# Substitutions in a minibinder against a Chloroflexota response regulator

The target, a response regulator from Chloroflexota (possibly a single domain of it): MPASPAVLYVEDDPRSCKLMKMLLNKRMDLQHVTIFEDSYNFLEHVEDLEPRPDIIFLDIHVPPLDGFEMLAMLRGLEWTRQVPIVALTASVMNEEISRLRTAGFNGCLAKPLNLSAFPDMLNRILGGEVIWSIVEY

The starting binder, 70 residues long: SEEEKEREKRALAAQFEEEARVYLAKVEEIVRTGGNLEGDDKALLREDAGQYVDALRAAYQARIEAVSRR

Folding the sequences together gives this model.
Amino acid sequence: MPASPAVLYVEDDPRSCKLMKMLLNKRMDLQHVTIFEDSYNFLEHVEDLEPRPDIIFLDIHVPPLDGFEMLAMLRGLEWTRQVPIVALTASVMNEEISRLRTAGFNGCLAKPLNLSAFPDMLNRILGGEVIWSIVEY
Amino acid sequence: SEEEKEREKRALAAQFEEEARVYLAKVEEIVRTGGNLEGDDKALLREDAGQYVDALRAAYQARIEAVSRR
């Protein structure tokens, strides 16, 4: 596990982007945090990343693509096979969770994120744990 | 029994209150111990915590309503 994992976060809500950047960069002291605020030229921008991400978080709705389209494009890149790609969703429906599993996401986190639990959850995912945190309790 | 349902609904409400209190305390600890956080960062954290608690309340309310429907 790298000393400072590289994170790609794809989210079009400016407040959510600011929050995640602050959490990852300022609170967790991660040096390589990249945020895409839309999915224009998504694959080109992903291939330009240096360093390559160790984990990717995809919000399901980030125009012009959706999270499923972005996942498919990422999995076309061989180096992503070992990279956890985690969905962020506000959905509480079992059918939607099943769709995420079937599509090939490595996990799912419910929105809004539990900010106090997130750092431990990130480290667990990077350590190889599969996490499906459903909003409905 | 209706008495058991009312007891369960009260327990859920109390559970929400405790969970919300604990979460908000954790968020305030993040704000207090975050020496590199700016004022805007702190405001963002507190606003997000409110949204999280609102989502938590809605989830517990749905569980309370489900008890009533049984």

The target site has a helical part, where hydrophobic Leu19 and Met22 lie among positively charged Arg15, Lys18, Lys26 and Arg27. Beside it are loops running from Pro112 to Ser116 and from Val135 to Tyr137. The binder meets this surface with two helices and their connecting loop.

All structures and binding changes here are computed, not measured. Each mutant is built on and compared with the best design so far, called the template.

## 1. Leu45Ile/Arg63Glu

Problem: In binder helix 2, Leu45 rests on target Met22, and Arg63 grazes target Tyr137. Would Leu45Ile/Arg63Glu help or hurt the interaction?

Solution: Hurt, by the prediction, so the template stays. Ile45 still meets target Met22, but Glu63 has no lasting partner, and binder Tyr52 loses its packing on target Pro112. Either altered branching or charge reversal could be responsible.

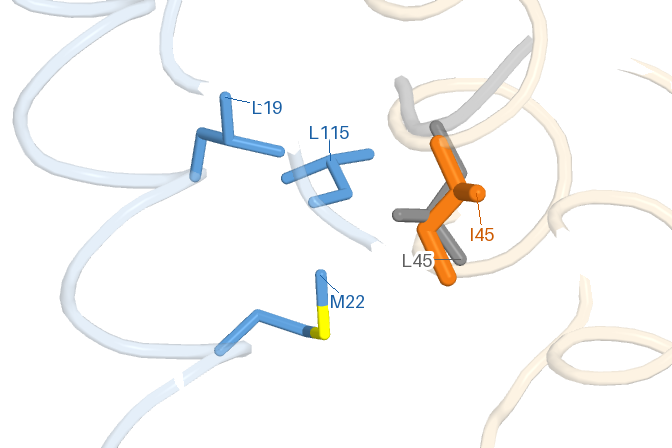
Leu45Ile, with the old side chain in gray, the new one in orange, and target Leu19, Met22 and Leu115 in blue. These views use one predicted model apiece and draw its polar contacts as dashes; a bond that most other predictions lack is treated as absent in the text.

## 2. Leu37Tyr

Problem: Leu37, in the binder's loop, lies against target Met22 and Lys26. Would you keep the Leu37Tyr mutant or drop it?

Solution: Either way, since predicted binding hardly shifts; the template stays. Tyr37 retains only target Lys26. Other contacts come and go, including a new salt bridge from binder Asp41 to target Lys18, so gains may offset losses.

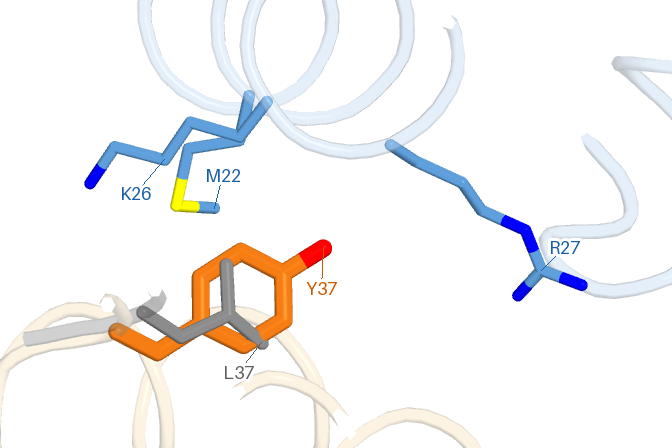
Leu37Tyr beside target Met22, Lys26 and Arg27.

## 3. Glu38Asp/Gln51Lys

Problem: Consider Glu38Asp/Gln51Lys. Glu38, in the binder's loop, brushes target Lys26, while Gln51 in helix 2 skims target Pro112. Does the pair raise, lower or preserve binding?

Solution: It raises predicted binding, and this mutant becomes the template. Asp38 forms a salt bridge with target Lys26, whereas Lys51 sits near the like charge of target Arg15. The shorter acid may place its charge well enough to outweigh that repulsion, though neither substitution is tested alone.

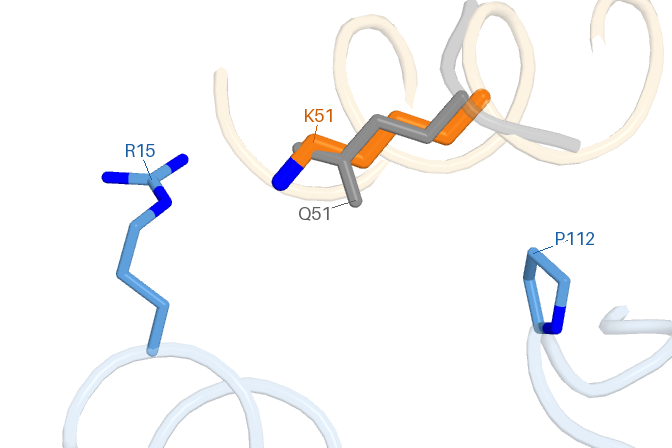
Gln51Lys beside target Arg15 and Pro112.

## 4. Leu45Val

Problem: Leu45 in binder helix 2 contacts target Met22. Statement: Leu45Val would impair recognition of the target. True?

Solution: Not true; modelled recognition stays steady, and the template keeps leucine. Val45 only grazes target Leu19, Met22 and Leu115. Neighbours may compensate, as binder Ile30 now reaches target Leu115 and binder Leu44 reaches target Arg15. This tolerance casts some suspicion on Arg63Glu in mutant 1.

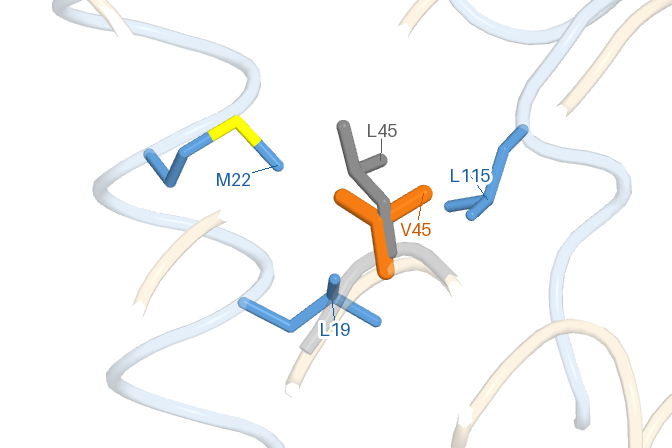
Leu45Val facing target Leu19, Met22 and Leu115.

## 5. Glu3Ala/Val31Ile

Problem: Glu3 and Val31, in binder helix 1, make no stable contact with the target. Is Glu3Ala/Val31Ile expected to keep, gain or lose binding?

Solution: It is expected to keep it. Neither new side chain engages the target, which probably explains the indifference. The template is unchanged.

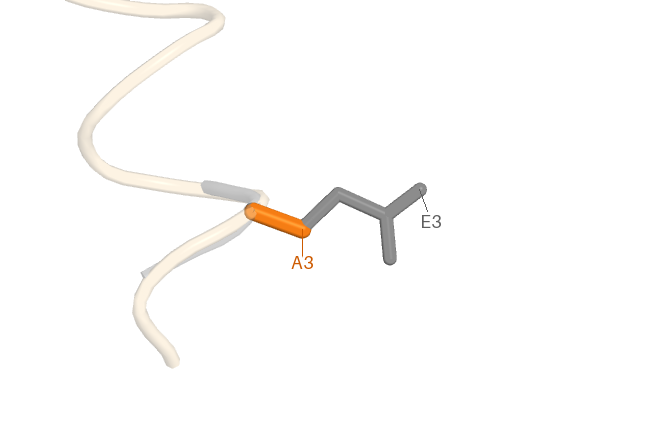
Glu3Ala, with no target residue near enough to draw.

## 6. Ile30Glu

Problem: Ile30 in binder helix 1 leans on target Arg27. What verdict describes the binding consequence of Ile30Glu?

Solution: Decline, as computed, so the template keeps isoleucine. Glu30 still lies against target Arg27 and even adds a salt bridge to it. The ion pair may not repay the cost of replacing a hydrophobic side chain and partly removing a charge from water.

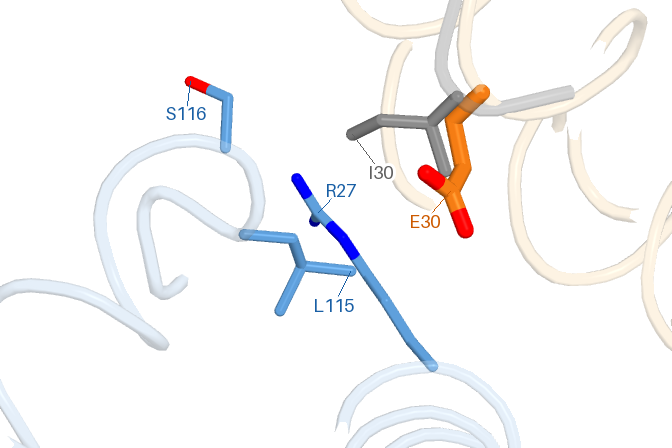
Ile30Glu near target Arg27, Leu115 and Ser116.

## 7. Tyr52Phe

Problem: Tyr52 in binder helix 2 covers target Pro112, Leu113 and Asn114, hydrogen bonding to the last. Would Tyr52Phe help or hurt?

Solution: Neither, really, in the prediction, and the template stays. Phe52 keeps the same packing without the hydrogen bond, while binder Ala62 loses touch with target Tyr137. The ring seems to matter more than its hydroxyl.

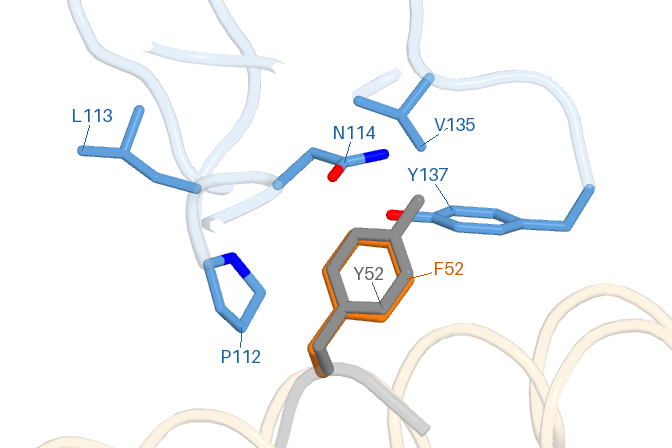
Tyr52Phe with target Pro112, Leu113, Asn114, Val135 and Tyr137.

## 8. Asp38Ile

Problem: Asp38 in the binder's loop forms a salt bridge with target Lys26. Would you keep the Asp38Ile mutant or drop it?

Solution: Drop it; predicted binding suffers. Ile38 scarcely reaches target Lys26 and cannot pair with its charge. New packing of binder Tyr23 on target Ser116, and of binder Lys51 on target Pro112, apparently fails to replace the salt bridge.

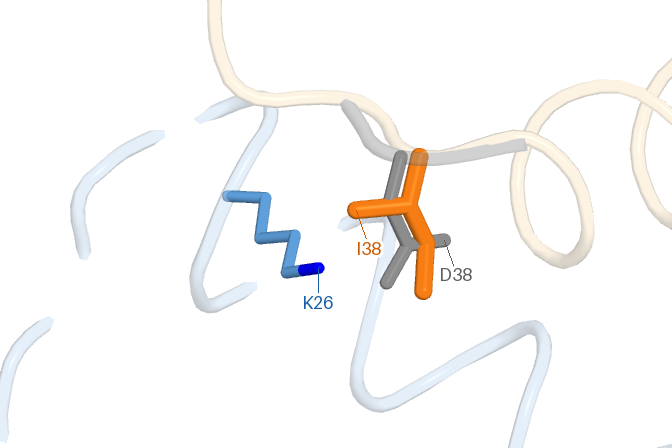
Asp38Ile beside target Lys26.

## 9. Lys26Met

Problem: Consider Lys26Met. The binder's own Lys26, in helix 1, rests against target Ser116. Does the substitution raise, lower or preserve binding?

Solution: It lowers computed binding, and the template keeps lysine. Met26 still meets target Ser116. Binder Leu37 and Leu44 pick up target Arg27 and Arg15, respectively, while binder Ala62 loses target Tyr137. These contacts do not clearly explain the decline.

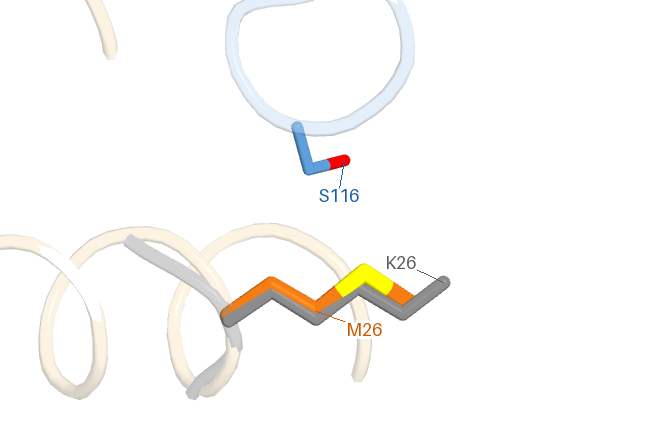
Binder Lys26Met beside target Ser116.

## 10. Asp41Glu/Ala55Gln

Problem: In binder helix 2, Asp41 lies against target Met22 and Lys26, forming a salt bridge with the lysine, and Ala55 grazes target Pro112. Statement: Asp41Glu/Ala55Gln would impair recognition. True?

Solution: True; predicted recognition is severely impaired, and the template stays. Glu41 keeps the salt bridge and the contact with target Met22, but Gln55 finds no steady partner. The binder shifts, and its Asn36 and Leu37 let go of target Lys26. The longer acid may displace the loop, though Gln55 could also contribute.

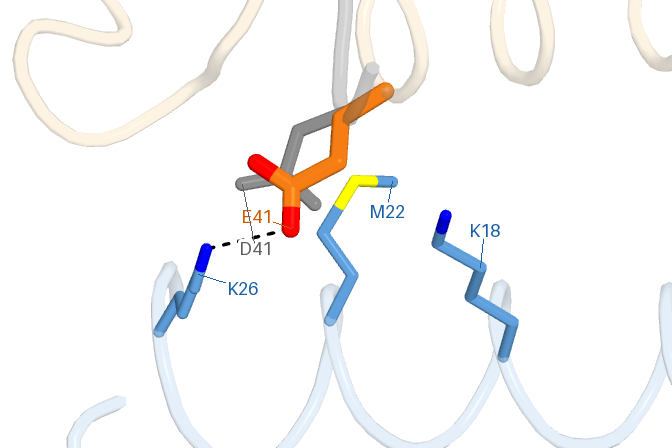
Asp41Glu among target Lys18, Met22 and Lys26.

## 11. Tyr23Trp/Ile30Leu

Problem: In binder helix 1, Tyr23 sits on target Asn114 and hydrogen bonds to the backbone of target Leu115, while Ile30 contacts target Arg27. Is Tyr23Trp/Ile30Leu expected to keep, gain or lose binding?

Solution: It is expected to lose a great deal and is discarded. The binder cannot be placed reliably, so its new contacts are unknown. Tryptophan is bulkier and lacks tyrosine's hydroxyl, which could spoil the fit against the target loop, but Leu30 may share the blame.

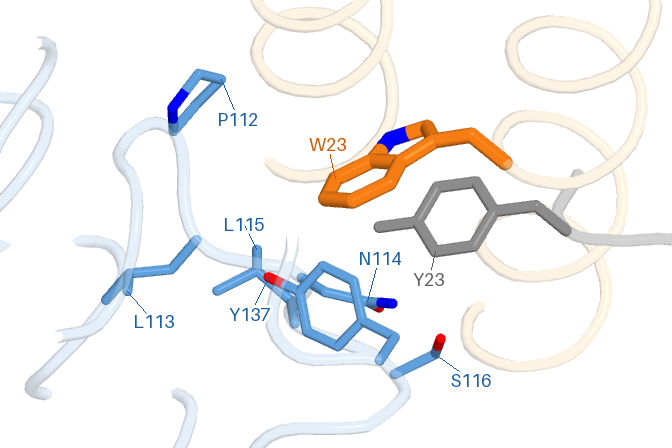
Tyr23Trp with target Pro112 through Ser116 and Tyr137.

## 12. Leu44Ile/Ala59Arg

Problem: In binder helix 2, Leu44 nestles against target Lys18 and Leu19, and Ala59 just reaches target Tyr137. Describe the binding consequence of Leu44Ile/Ala59Arg.

Solution: None, as modelled, so the template stays. Ile44 keeps leucine's partners, suggesting that either hydrophobic shape fits. Arg59 now meets target Val135, with no evident benefit to the pair.

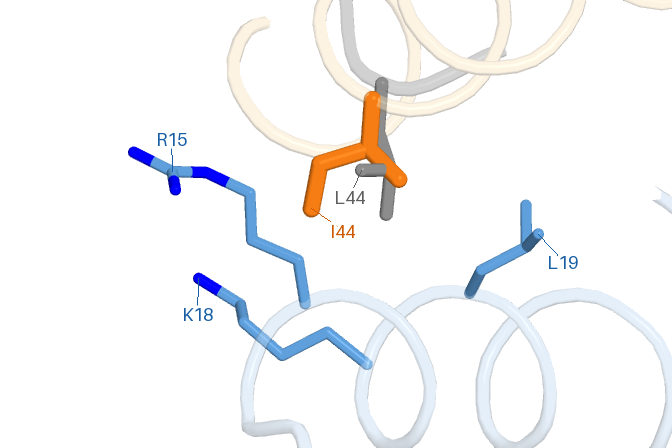
Leu44Ile against target Arg15, Lys18 and Leu19.

## 13. Asp48Glu

Problem: Asp48 in binder helix 2 contacts target Leu19. Would Asp48Glu help or hurt the interaction?

Solution: Help, according to the prediction, and this mutant becomes the template. Glu48 lies against target Leu19, Pro112 and Leu115 and hydrogen bonds to the backbone of target Leu113. Its extra methylene probably lets it span the helical and loop parts of the site.

Binder Val27 also gains target Leu115, and binder Lys51 trades its closeness to target Arg15 for packing on target Pro112, which may ease repulsion. Binder Asn36 gives up its packing on target Lys26.

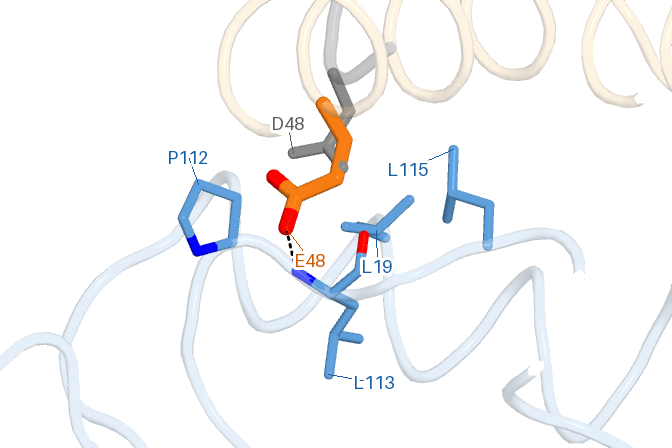
Asp48Glu with target Leu19, Pro112, Leu113 and Leu115.

## 14. Asp40Leu/Ala55Leu

Problem: In binder helix 2, Asp40 lightly touches target Lys18, as Ala55 does target Pro112. Would you keep Asp40Leu/Ala55Leu or drop it?

Solution: Either way; computed binding holds level, and the template stays. Leu40 remains marginal, while Leu55 settles on target Pro112 and Val135. That packing may add little, or be offset by losing the acid. Position 55 appears to have room for a larger residue, pointing tentatively to Asp41Glu as the trouble in mutant 10.

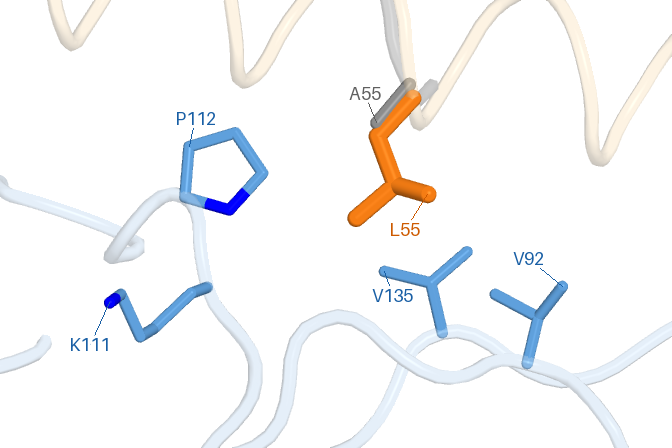
Ala55Leu near target Val92, Lys111, Pro112 and Val135.

## 15. Asp41Tyr/Arg63Tyr

Problem: Consider Asp41Tyr/Arg63Tyr, in binder helix 2. Asp41 contacts target Met22 and pairs with target Lys26, and in this template Arg63 rests on target Tyr137. Is binding raised, lowered or preserved?

Solution: It is predicted to be sharply lowered, so the template stays. Tyr41 meets target Leu19 and Met22 but loses the salt bridge, and Tyr63 has no stable contact. The binder shifts: its Val27 leaves target Leu115, its Leu37 leaves target Met22, and its Asn36 no longer bonds to the backbone of target Lys26. As in mutant 10, a larger residue at 41 may pry the loop away, although neither mutant isolates that effect.

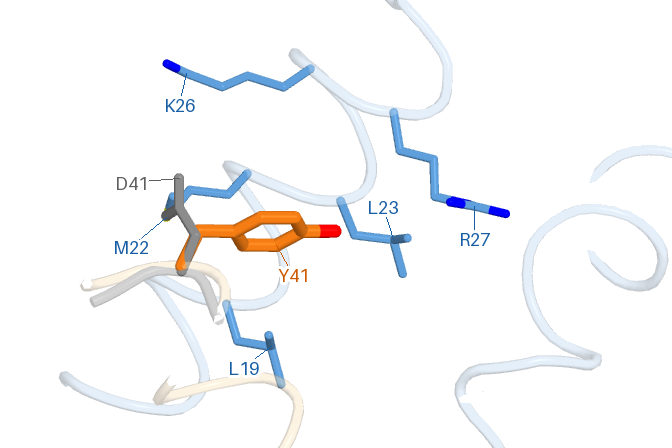
Asp41Tyr with target Leu19, Met22, Leu23, Lys26 and Arg27.

## 16. Asp40Glu

Problem: Asp40 in binder helix 2 only brushes target Lys18. Statement: Asp40Glu would impair recognition. True?

Solution: Not true; predicted recognition stays steady, and the template is retained. Glu40 forms a salt bridge with target Lys18, perhaps at an edge where water weakens its value.

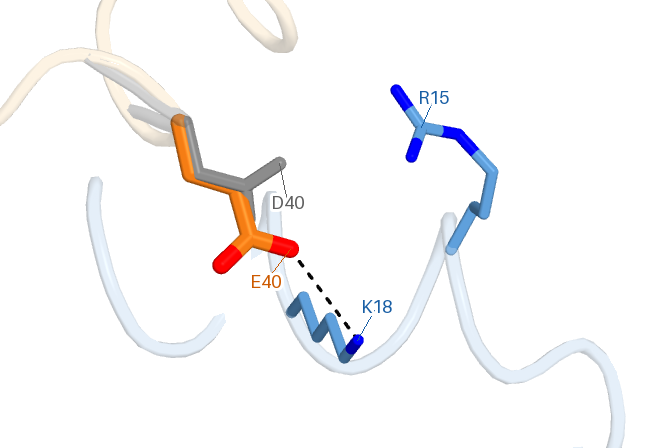
Asp40Glu near target Arg15 and Lys18.

## What this target wants

The best design is mutant 13, carrying Glu38Asp/Asp48Glu/Gln51Lys. Its interface is modelled with confidence, and its predicted binding is far better than the starting binder's.

Its sequence: SEEEKEREKRALAAQFEEEARVYLAKVEEIVRTGGNLDGDDKALLREEAGKYVDALRAAYQARIEAVSRR

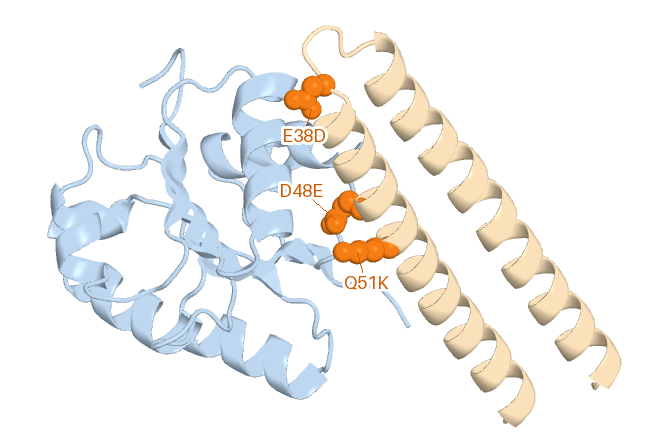
The final complex, with the target in pale blue, the binder in pale orange, and side chains that differ from the start as orange spheres.

The predictions favor acids of the right length in the right place: aspartates at binder positions 38 and 41 to pair with target Lys26, and glutamate at 48 to reach the backbone of target Leu113. Around them, binder Glu47 pairs with target Arg15, and hydrophobic residues at binder positions 37, 44 and 45 cover target Leu19 and Met22, with some freedom of shape.

Along the target loop, they favor an aromatic ring at binder position 52 and retaining binder Tyr23 and Lys26, with Ile30 nearby against target Arg27.

They argue against an acid at binder position 30, isoleucine at 38 and methionine at 26. Enlarging binder Tyr23 or Asp41, or replacing Arg63, also looks risky, though that evidence comes only from paired substitutions. Extra contacts from binder positions 40, 55 and 59 bring no predicted gain in the mutants tried, so a new contact alone is not enough reason to keep a substitution.